User: A tryptophan in a surface loop marks this site on the His/Gly/Thr/Pro-type tRNA ligase C-terminal domain-containing protein from uncultured Campylobacter sp.

The target sequence is: AIESSHDERGCVWPRELAPFELEIIISNHKDAAAVEFAEKLYEQCRERGIRVLLDDRAERFGVKMNDFELMGFPYAVLAGKALAEGSVEFITRAGLKRQSVSADEILKFIEKKLAEKN

The starting minibinder, 79 residues long, is: GEEEEEEEDEELLEEELKDPRRRRYYEQLEERLPRLAELARKYPRRMRRIYRRAYRRMKKSLSPIARVFYRRAYRRLFQ

Predicted structure:
Amino acid sequence: AIESSHDERGCVWPRELAPFELEIIISNHKDAAAVEFAEKLYEQCRERGIRVLLDDRAERFGVKMNDFELMGFPYAVLAGKALAEGSVEFITRAGLKRQSVSADEILKFIEKKLAEKN
Amino acid sequence: GEEEEEEEDEELLEEELKDPRRRRYYEQLEERLPRLAELARKYPRRMRRIYRRAYRRMKKSLSPIARVFYRRAYRRLFQ
């Protein structure tokens, strides 16, 4: 099959070859609620055998997003300001599609995405 | 040139890894190198194409941590 392994923003890993299936990005490392949420989700994902990367660096959000986009892992969850309203962003790297998802439902949403065939 | 950029990157990495959060991020990336090596042996042309094309286009845009990881990964997997 002919499959693109990159786009104008960088590498786009086929999921079976990617070192991580999912990246969890904390937009502001000083936001204790986002940190707590992201760490819990990270552990939940690891417990389920999901290949997950946690980006909790003390870095500007743009740097973390840029690294994600260029490294090209299939999916990301952004833990940011929307958590105050009970939601997170789920990002599909191919096409950089963003979807708002309830924080209470994000784990089920991740599992559904990872069960899909591409 | 390229050697000077690599030396500068290595120095920056040393400084960045003093922060526990940055160290934890980098360690997660390093943990995946053995699996990537397996995939590179099984699919050498495909993996080399992915890495080489993406890295060449974007190496100056990556953060120091990500750039050093890509460089070390490429060397380990294909050189």

How do they fit together?

Expert: Every structure and outcome here comes from prediction, with no binding measured. That tryptophan, target W13, forms a greasy patch with P14 and L17 beneath the binder's third helix. The second helix crosses target F20 and the strand carrying L53, while a binder loop and the fourth helix reach target D67, L70 and M71. Each trial changes binder residues and is compared with the reference, the best design so far.

User: What does R21K+Q28N do?

Expert: It is predicted to weaken binding. In the second helix, Q28 hydrogen-bonds to target Y42 and the L54 backbone; the shorter asparagine makes neither bond. Nearby, K21 keeps contact with target D56 but loses H29 and R57. Either loss could be responsible.

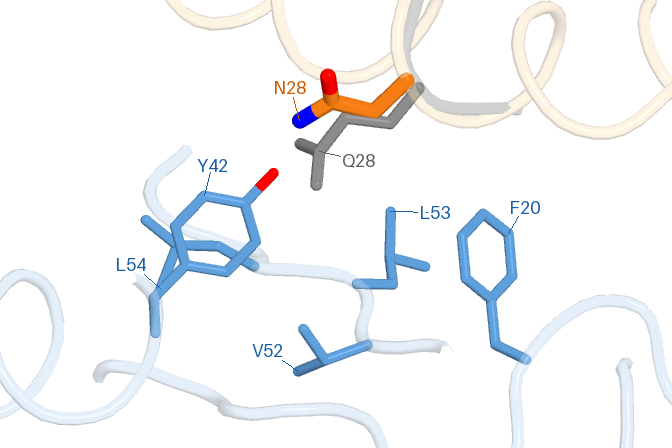
Q28N near target Y42, L53 and L54, with the old side chain gray, the new one orange and target residues blue. Here and below, any dashes link polar atoms that lie close in one sampled model; the text counts only contacts that most of the models share.

User: And E16N+L62M?

Expert: Predicted binding is essentially unchanged, so the reference stays. N16, in the first helix, removes a negative charge near target E59, to no evident benefit. In the loop, methionine rests against target L70 just as leucine does.

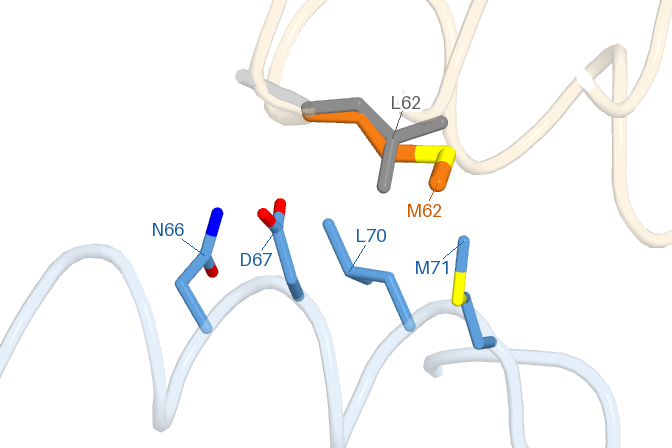
L62M beside target D67, L70 and M71.

User: How does Q28R+L39I+R57E fare?

Expert: The modelled interface deteriorates. R28 gains a salt bridge to target D56 but gives up the Y42 hydrogen bond and L53 contact. I39 only grazes target L17, and binder E57 has no steady partner. The new charge pair apparently cannot offset the lost fit.

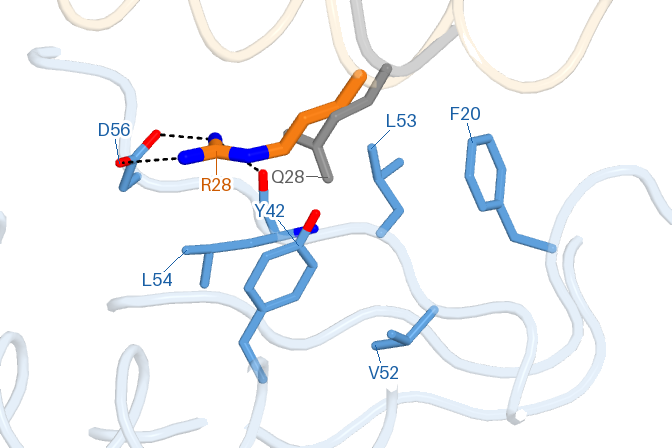
Q28R among target Y42, L54 and D56.

User: What about Y25W+M58I?

Expert: Binding is predicted to stay about level. Tryptophan in the second helix keeps tyrosine's contacts with target L53, D55 and R57 and adds M71, suggesting room for either ring. I58, in the third helix, still meets target L70. Neither change is kept.

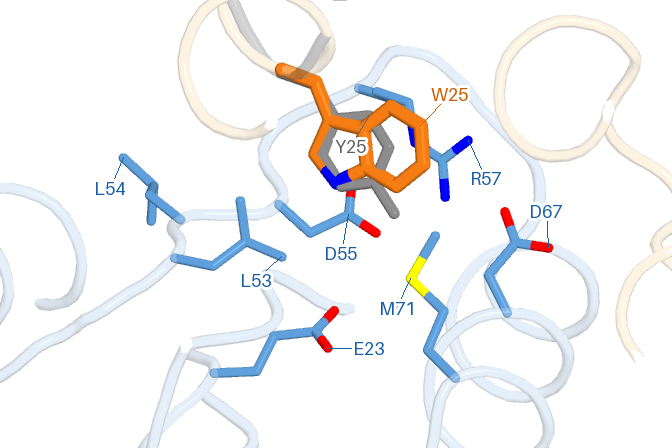
Y25W against target L53, D55, R57 and M71.

User: What happens with R24L+I50E?

Expert: This is expected to be a much weaker binder, and the model cannot place it reliably. Leucine cannot make R24's salt bridge to target D56, while glutamate puts a charge where I50, in the third helix, covers target W13 and P14. Both are plausible causes, though the new contacts are unknown.

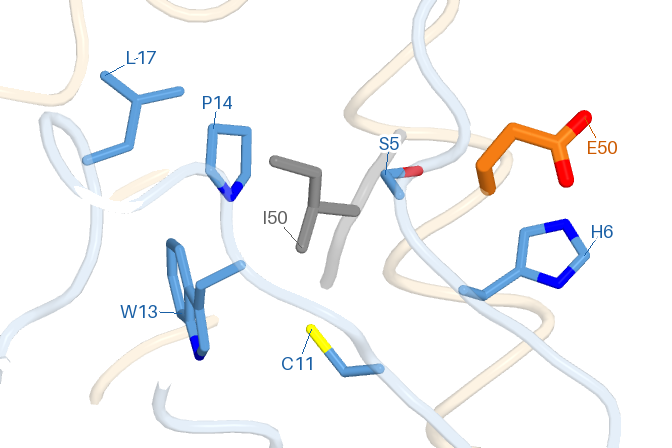
I50E near target W13, P14 and L17, with the variant overlaid on the reference pose.

User: And D19P+Q28T+F69Y?

Expert: Predicted binding weakens sharply, with no dependable docking arrangement. Binder D19, in a loop, and F69, in the fourth helix, contribute little contact in the reference. Threonine is probably too short for Q28's hydrogen bonds, although proline could also disturb the loop.

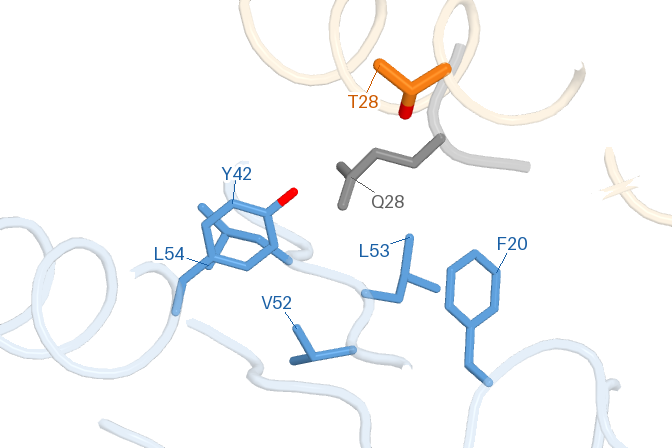
Q28T near target Y42 and L54, with the variant overlaid on the reference pose.

User: What comes of L39F+Y43E+S61T?

Expert: The variant is predicted to bind more weakly. F39 still touches target L17, and T61 keeps the backbone hydrogen bond to target N66. In the loop after the second helix, however, E43 abandons tyrosine's contact with L17, and binder R46 loses it too. Uncovering that leucine may be the cost.

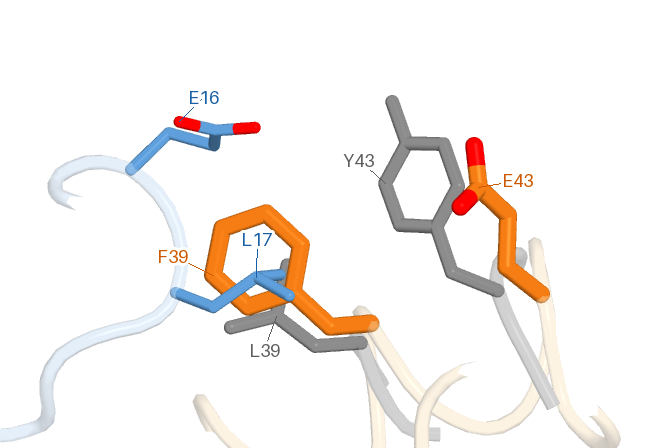
L39F and Y43E beside target E16 and L17.

User: How about L62I+A66L?

Expert: The modelled interface improves, and this becomes the reference. Alanine in the fourth helix hardly reaches target D67 and M71, whereas leucine presses against both, plausibly filling a gap. I62 moves from target L70 to V63, and binder M58 gains contact with M71.

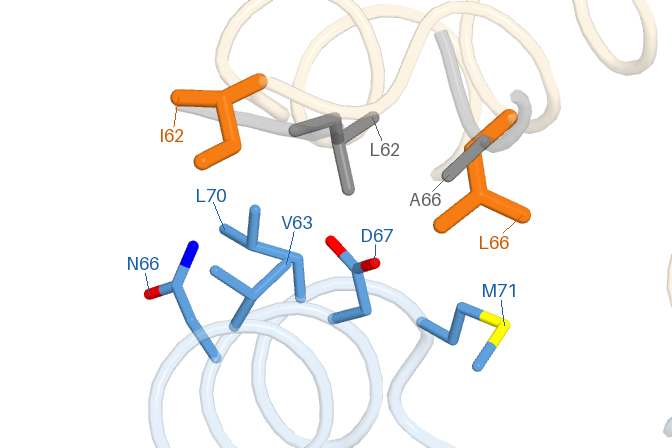
L62I and A66L among target V63, D67, L70 and M71.

User: What does R22N+R32Q+S61H give?

Expert: It is predicted to bind more tightly, and all three changes carry forward. In the second helix, N22 loses the salt bridge to target E59, and Q32 keeps F20 while leaving P19 and R51. In the loop, a hydrogen bond to target D67 gives way to one from H61's backbone to N66, and binder R35 gains one to the target A18 backbone. Removing positive charges near target R51 and R57 may help, but the contacts offer no clear explanation.

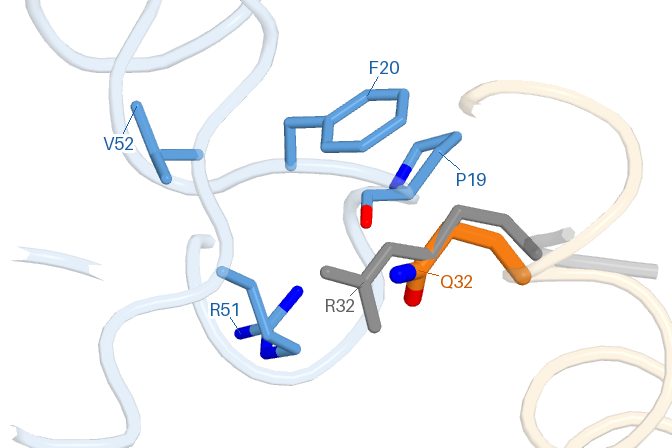
R32Q beside target P19, F20 and R51.

User: And R24K+M58V?

Expert: The prediction hardly moves, and the reference stands. R24, in the second helix, now pairs with target E39 and D56; lysine keeps only D56. V58 retains target L70 but loses M71. One salt bridge and a smaller hydrophobic side chain seem sufficient here.

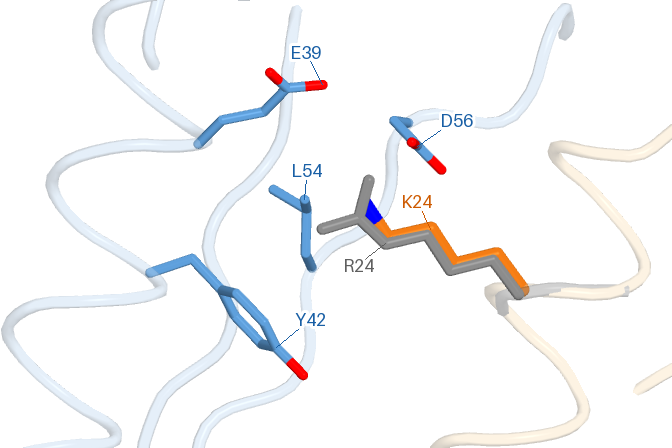
R24K near target E39 and D56.

User: What about Y25R+A54P+L66I+Y70F?

Expert: The modelled interface deteriorates badly. R25 pairs with target D55, but loses L53 and brings positive charge close to target R57. Binder L29 also loses L53. The other three changed residues keep their partners, although proline may strain the third helix, so the missing ring is only one suspect.

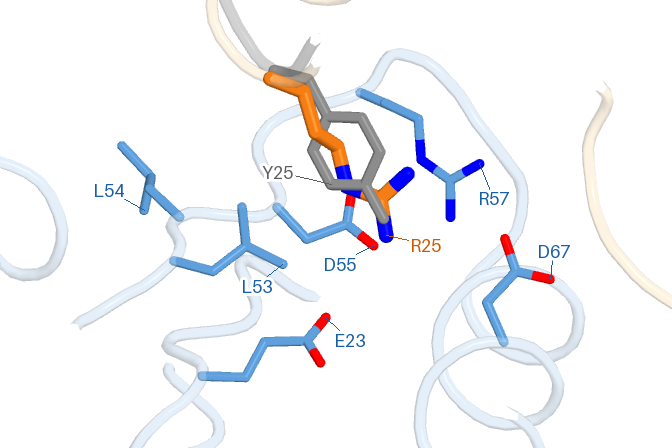
Y25R among target L53, D55 and R57.

User: How does R24I+Q28E+R35V+Y51D turn out?

Expert: It is predicted to bind far more weakly. I24 trades both salt bridges for contact with target L54. E28 keeps the Y42 bond and pairs with target R46, but lacks an amide to donate to the L54 backbone. V35 loses its hydrogen bonds to the target backbone, and D51, in the third helix, no longer covers target W13. Any of these losses could contribute.

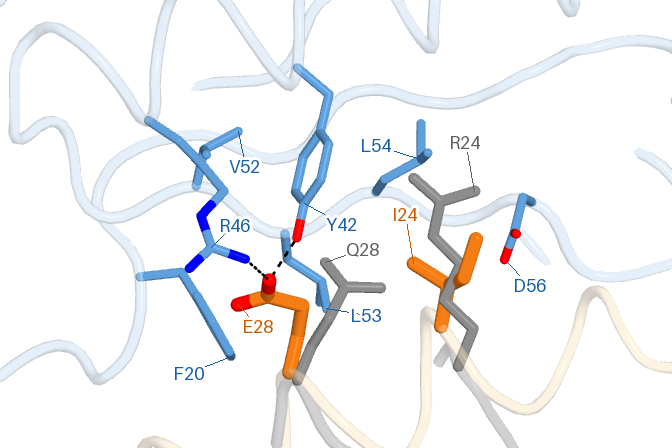
Q28E and R24I near target Y42, R46, L54 and D56.

User: And R35F+R53L?

Expert: No real difference in binding is predicted, so neither is adopted. F35, in the second helix, stays against target R51, shedding both a repulsive charge and hydrogen bonds to the E16 and A18 backbone. L53, in the third helix, loses a hydrogen bond to target S5. These bonds look dispensable, or the effects cancel.

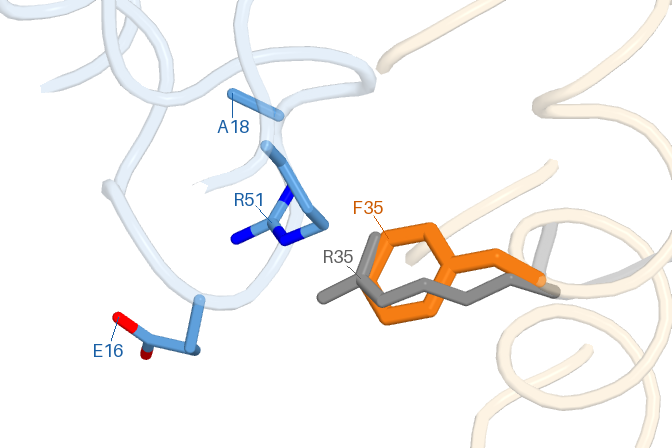
R35F beside target E16, A18 and R51.

User: What does E16L+D19S+L36Q+I50L do?

Expert: This is expected to be a stronger binder, and it becomes the reference. Q36, in the second helix, keeps target P19 and adds a hydrogen bond to the L17 backbone. L50 extends from target W13 and P14 to L17. Binder positions 16 and 19 have no steady contact before or after, so the better fit around L17 is a likely, though unisolated, cause.

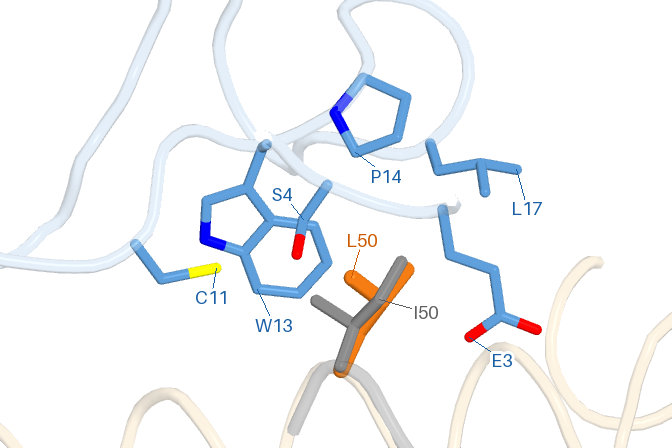
I50L against target W13, P14 and L17.

User: How about Y25V+L66R?

Expert: It is predicted to weaken binding greatly, and the binder shifts position. Valine loses the ring's contacts with target L53 and D55 and scarcely reaches R57. R66 leaves target D67 and M71 for salt bridges with E23 and D55, close to the positive R57. Charge pairs seem a poor substitute for that packing.

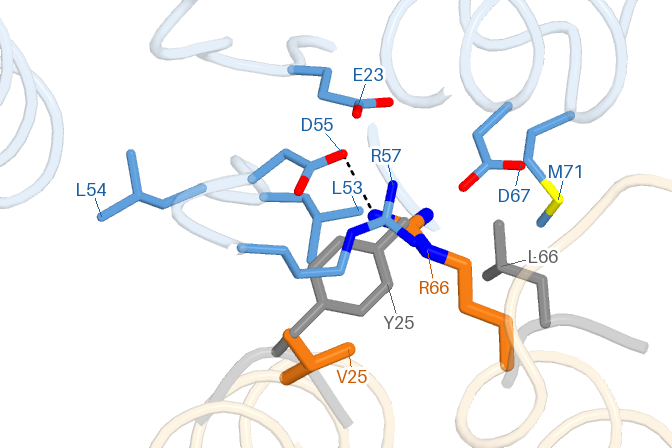
L66R and Y25V among target E23, L53, D55, R57 and M71.

User: And M58L+L66A?

Expert: Weaker binding is predicted. L58 keeps target L70, while A66 touches M71 but loses D67. Since position 58 appears to tolerate isoleucine and valine, shrinking L66 is the likelier cause, consistent with the earlier gain involving A66L.

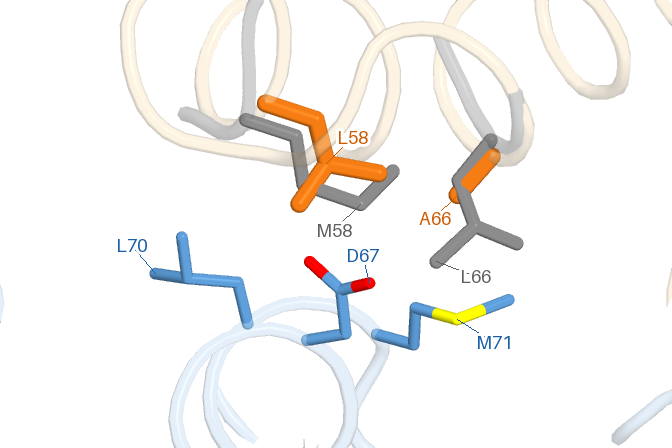
M58L and L66A beside target D67, L70 and M71.

User: What happens with E27R+I65F?

Expert: The modelled interface deteriorates. Position 27, in the second helix, has no steady partner either way. F65, in the fourth helix, leans on target R57, which isoleucine only brushes, while binder R21 loses target H29. These small differences do not clearly account for the decline.

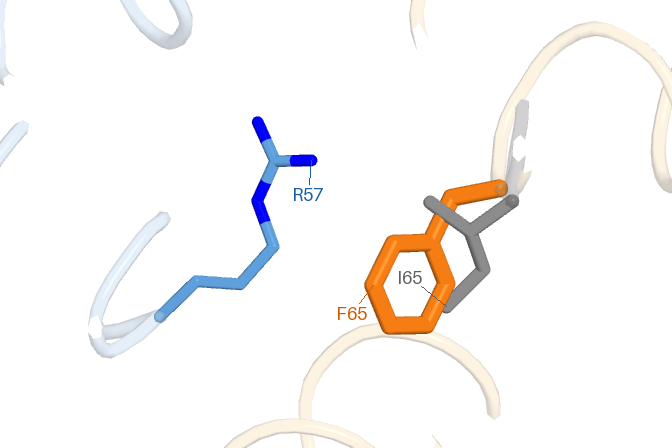
I65F next to target R57.

User: What about R35V+Q36E+R46K+I62M?

Expert: The result is expected to be a weaker binder. V35 loses its target contacts, and E36 stays on target P19 but cannot donate glutamine's hydrogen bond to the L17 backbone. Binder K46 keeps L17, while M62 keeps target L70 and loses D67. The loosened hold around target L17 and A18 may matter most.

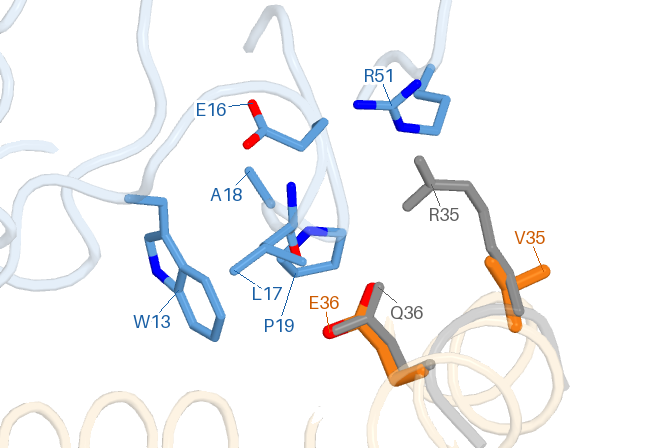
Q36E and R35V near target L17, A18, P19 and R51.

User: And R24H+Y25K+R49I+M58V?

Expert: Predicted binding falls steeply. H24 replaces two salt bridges with a hydrogen bond to target D56 and contacts with Y42 and L54. K25 pairs with target D55 and D67, but sits near the positive R57, and both it and binder L29 lose L53. V58 leaves target L70, and position 49 has no steady contact either way. The result fits a preference for a ring at 25 and a positive charge at 24.

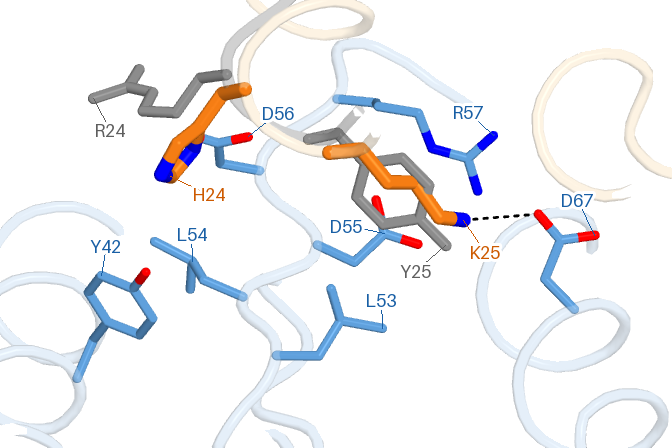
Y25K and R24H among target L53, D55, D56, R57 and D67.

User: Which design is best overall?

Expert: The one combining L62I+A66L, R22N+R32Q+S61H and E16L+D19S+L36Q+I50L. It is predicted to bind far more tightly than the start, with a confidently modelled interface.

Its sequence is: GEEEEEEEDEELLEELLKSPRNRRYYEQLEEQLPRQAELARKYPRRMRRLYRRAYRRMKKHISPILRVFYRRAYRRLFQ

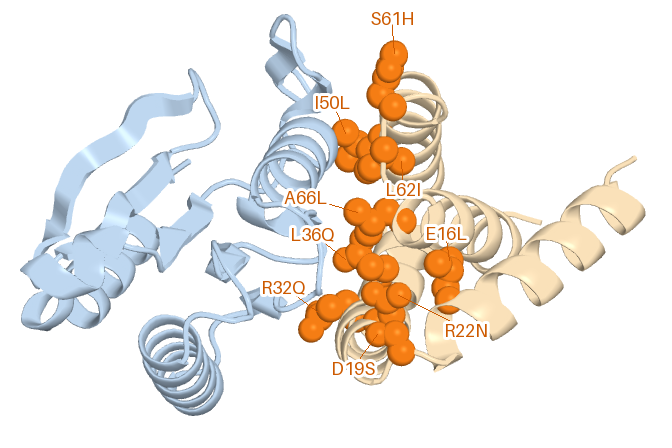
The whole final complex, with the target pale blue, the binder pale orange and side chains that differ from the start as orange spheres.

User: What does this target want from a binder?

Expert: Because changes come in groups, individual roles remain inferences. Along the second helix, the predictions favor arginine or lysine at 24 for target D56, a large aromatic at 25 over target L53, D55 and R57, and glutamine at 28 to bond with target Y42 and the L54 backbone. Glutamine also suits 36, beside the target L17 backbone.

They favor hydrophobic cover for target W13, P14 and L17, supplied by binder L39, Y43, M47, L50 and Y51. Across target D67, L70 and M71, they favor leucine at 66, supported by I62 and a hydrophobic residue at 58.

The predictions argue against acidic residues at 43, 50 and 51, shortening or charging Q28, and removing the positive charge at 24. They also disfavor trading the packing at 25 or 66 for salt bridges to target D55, which bring a positive charge close to target R57.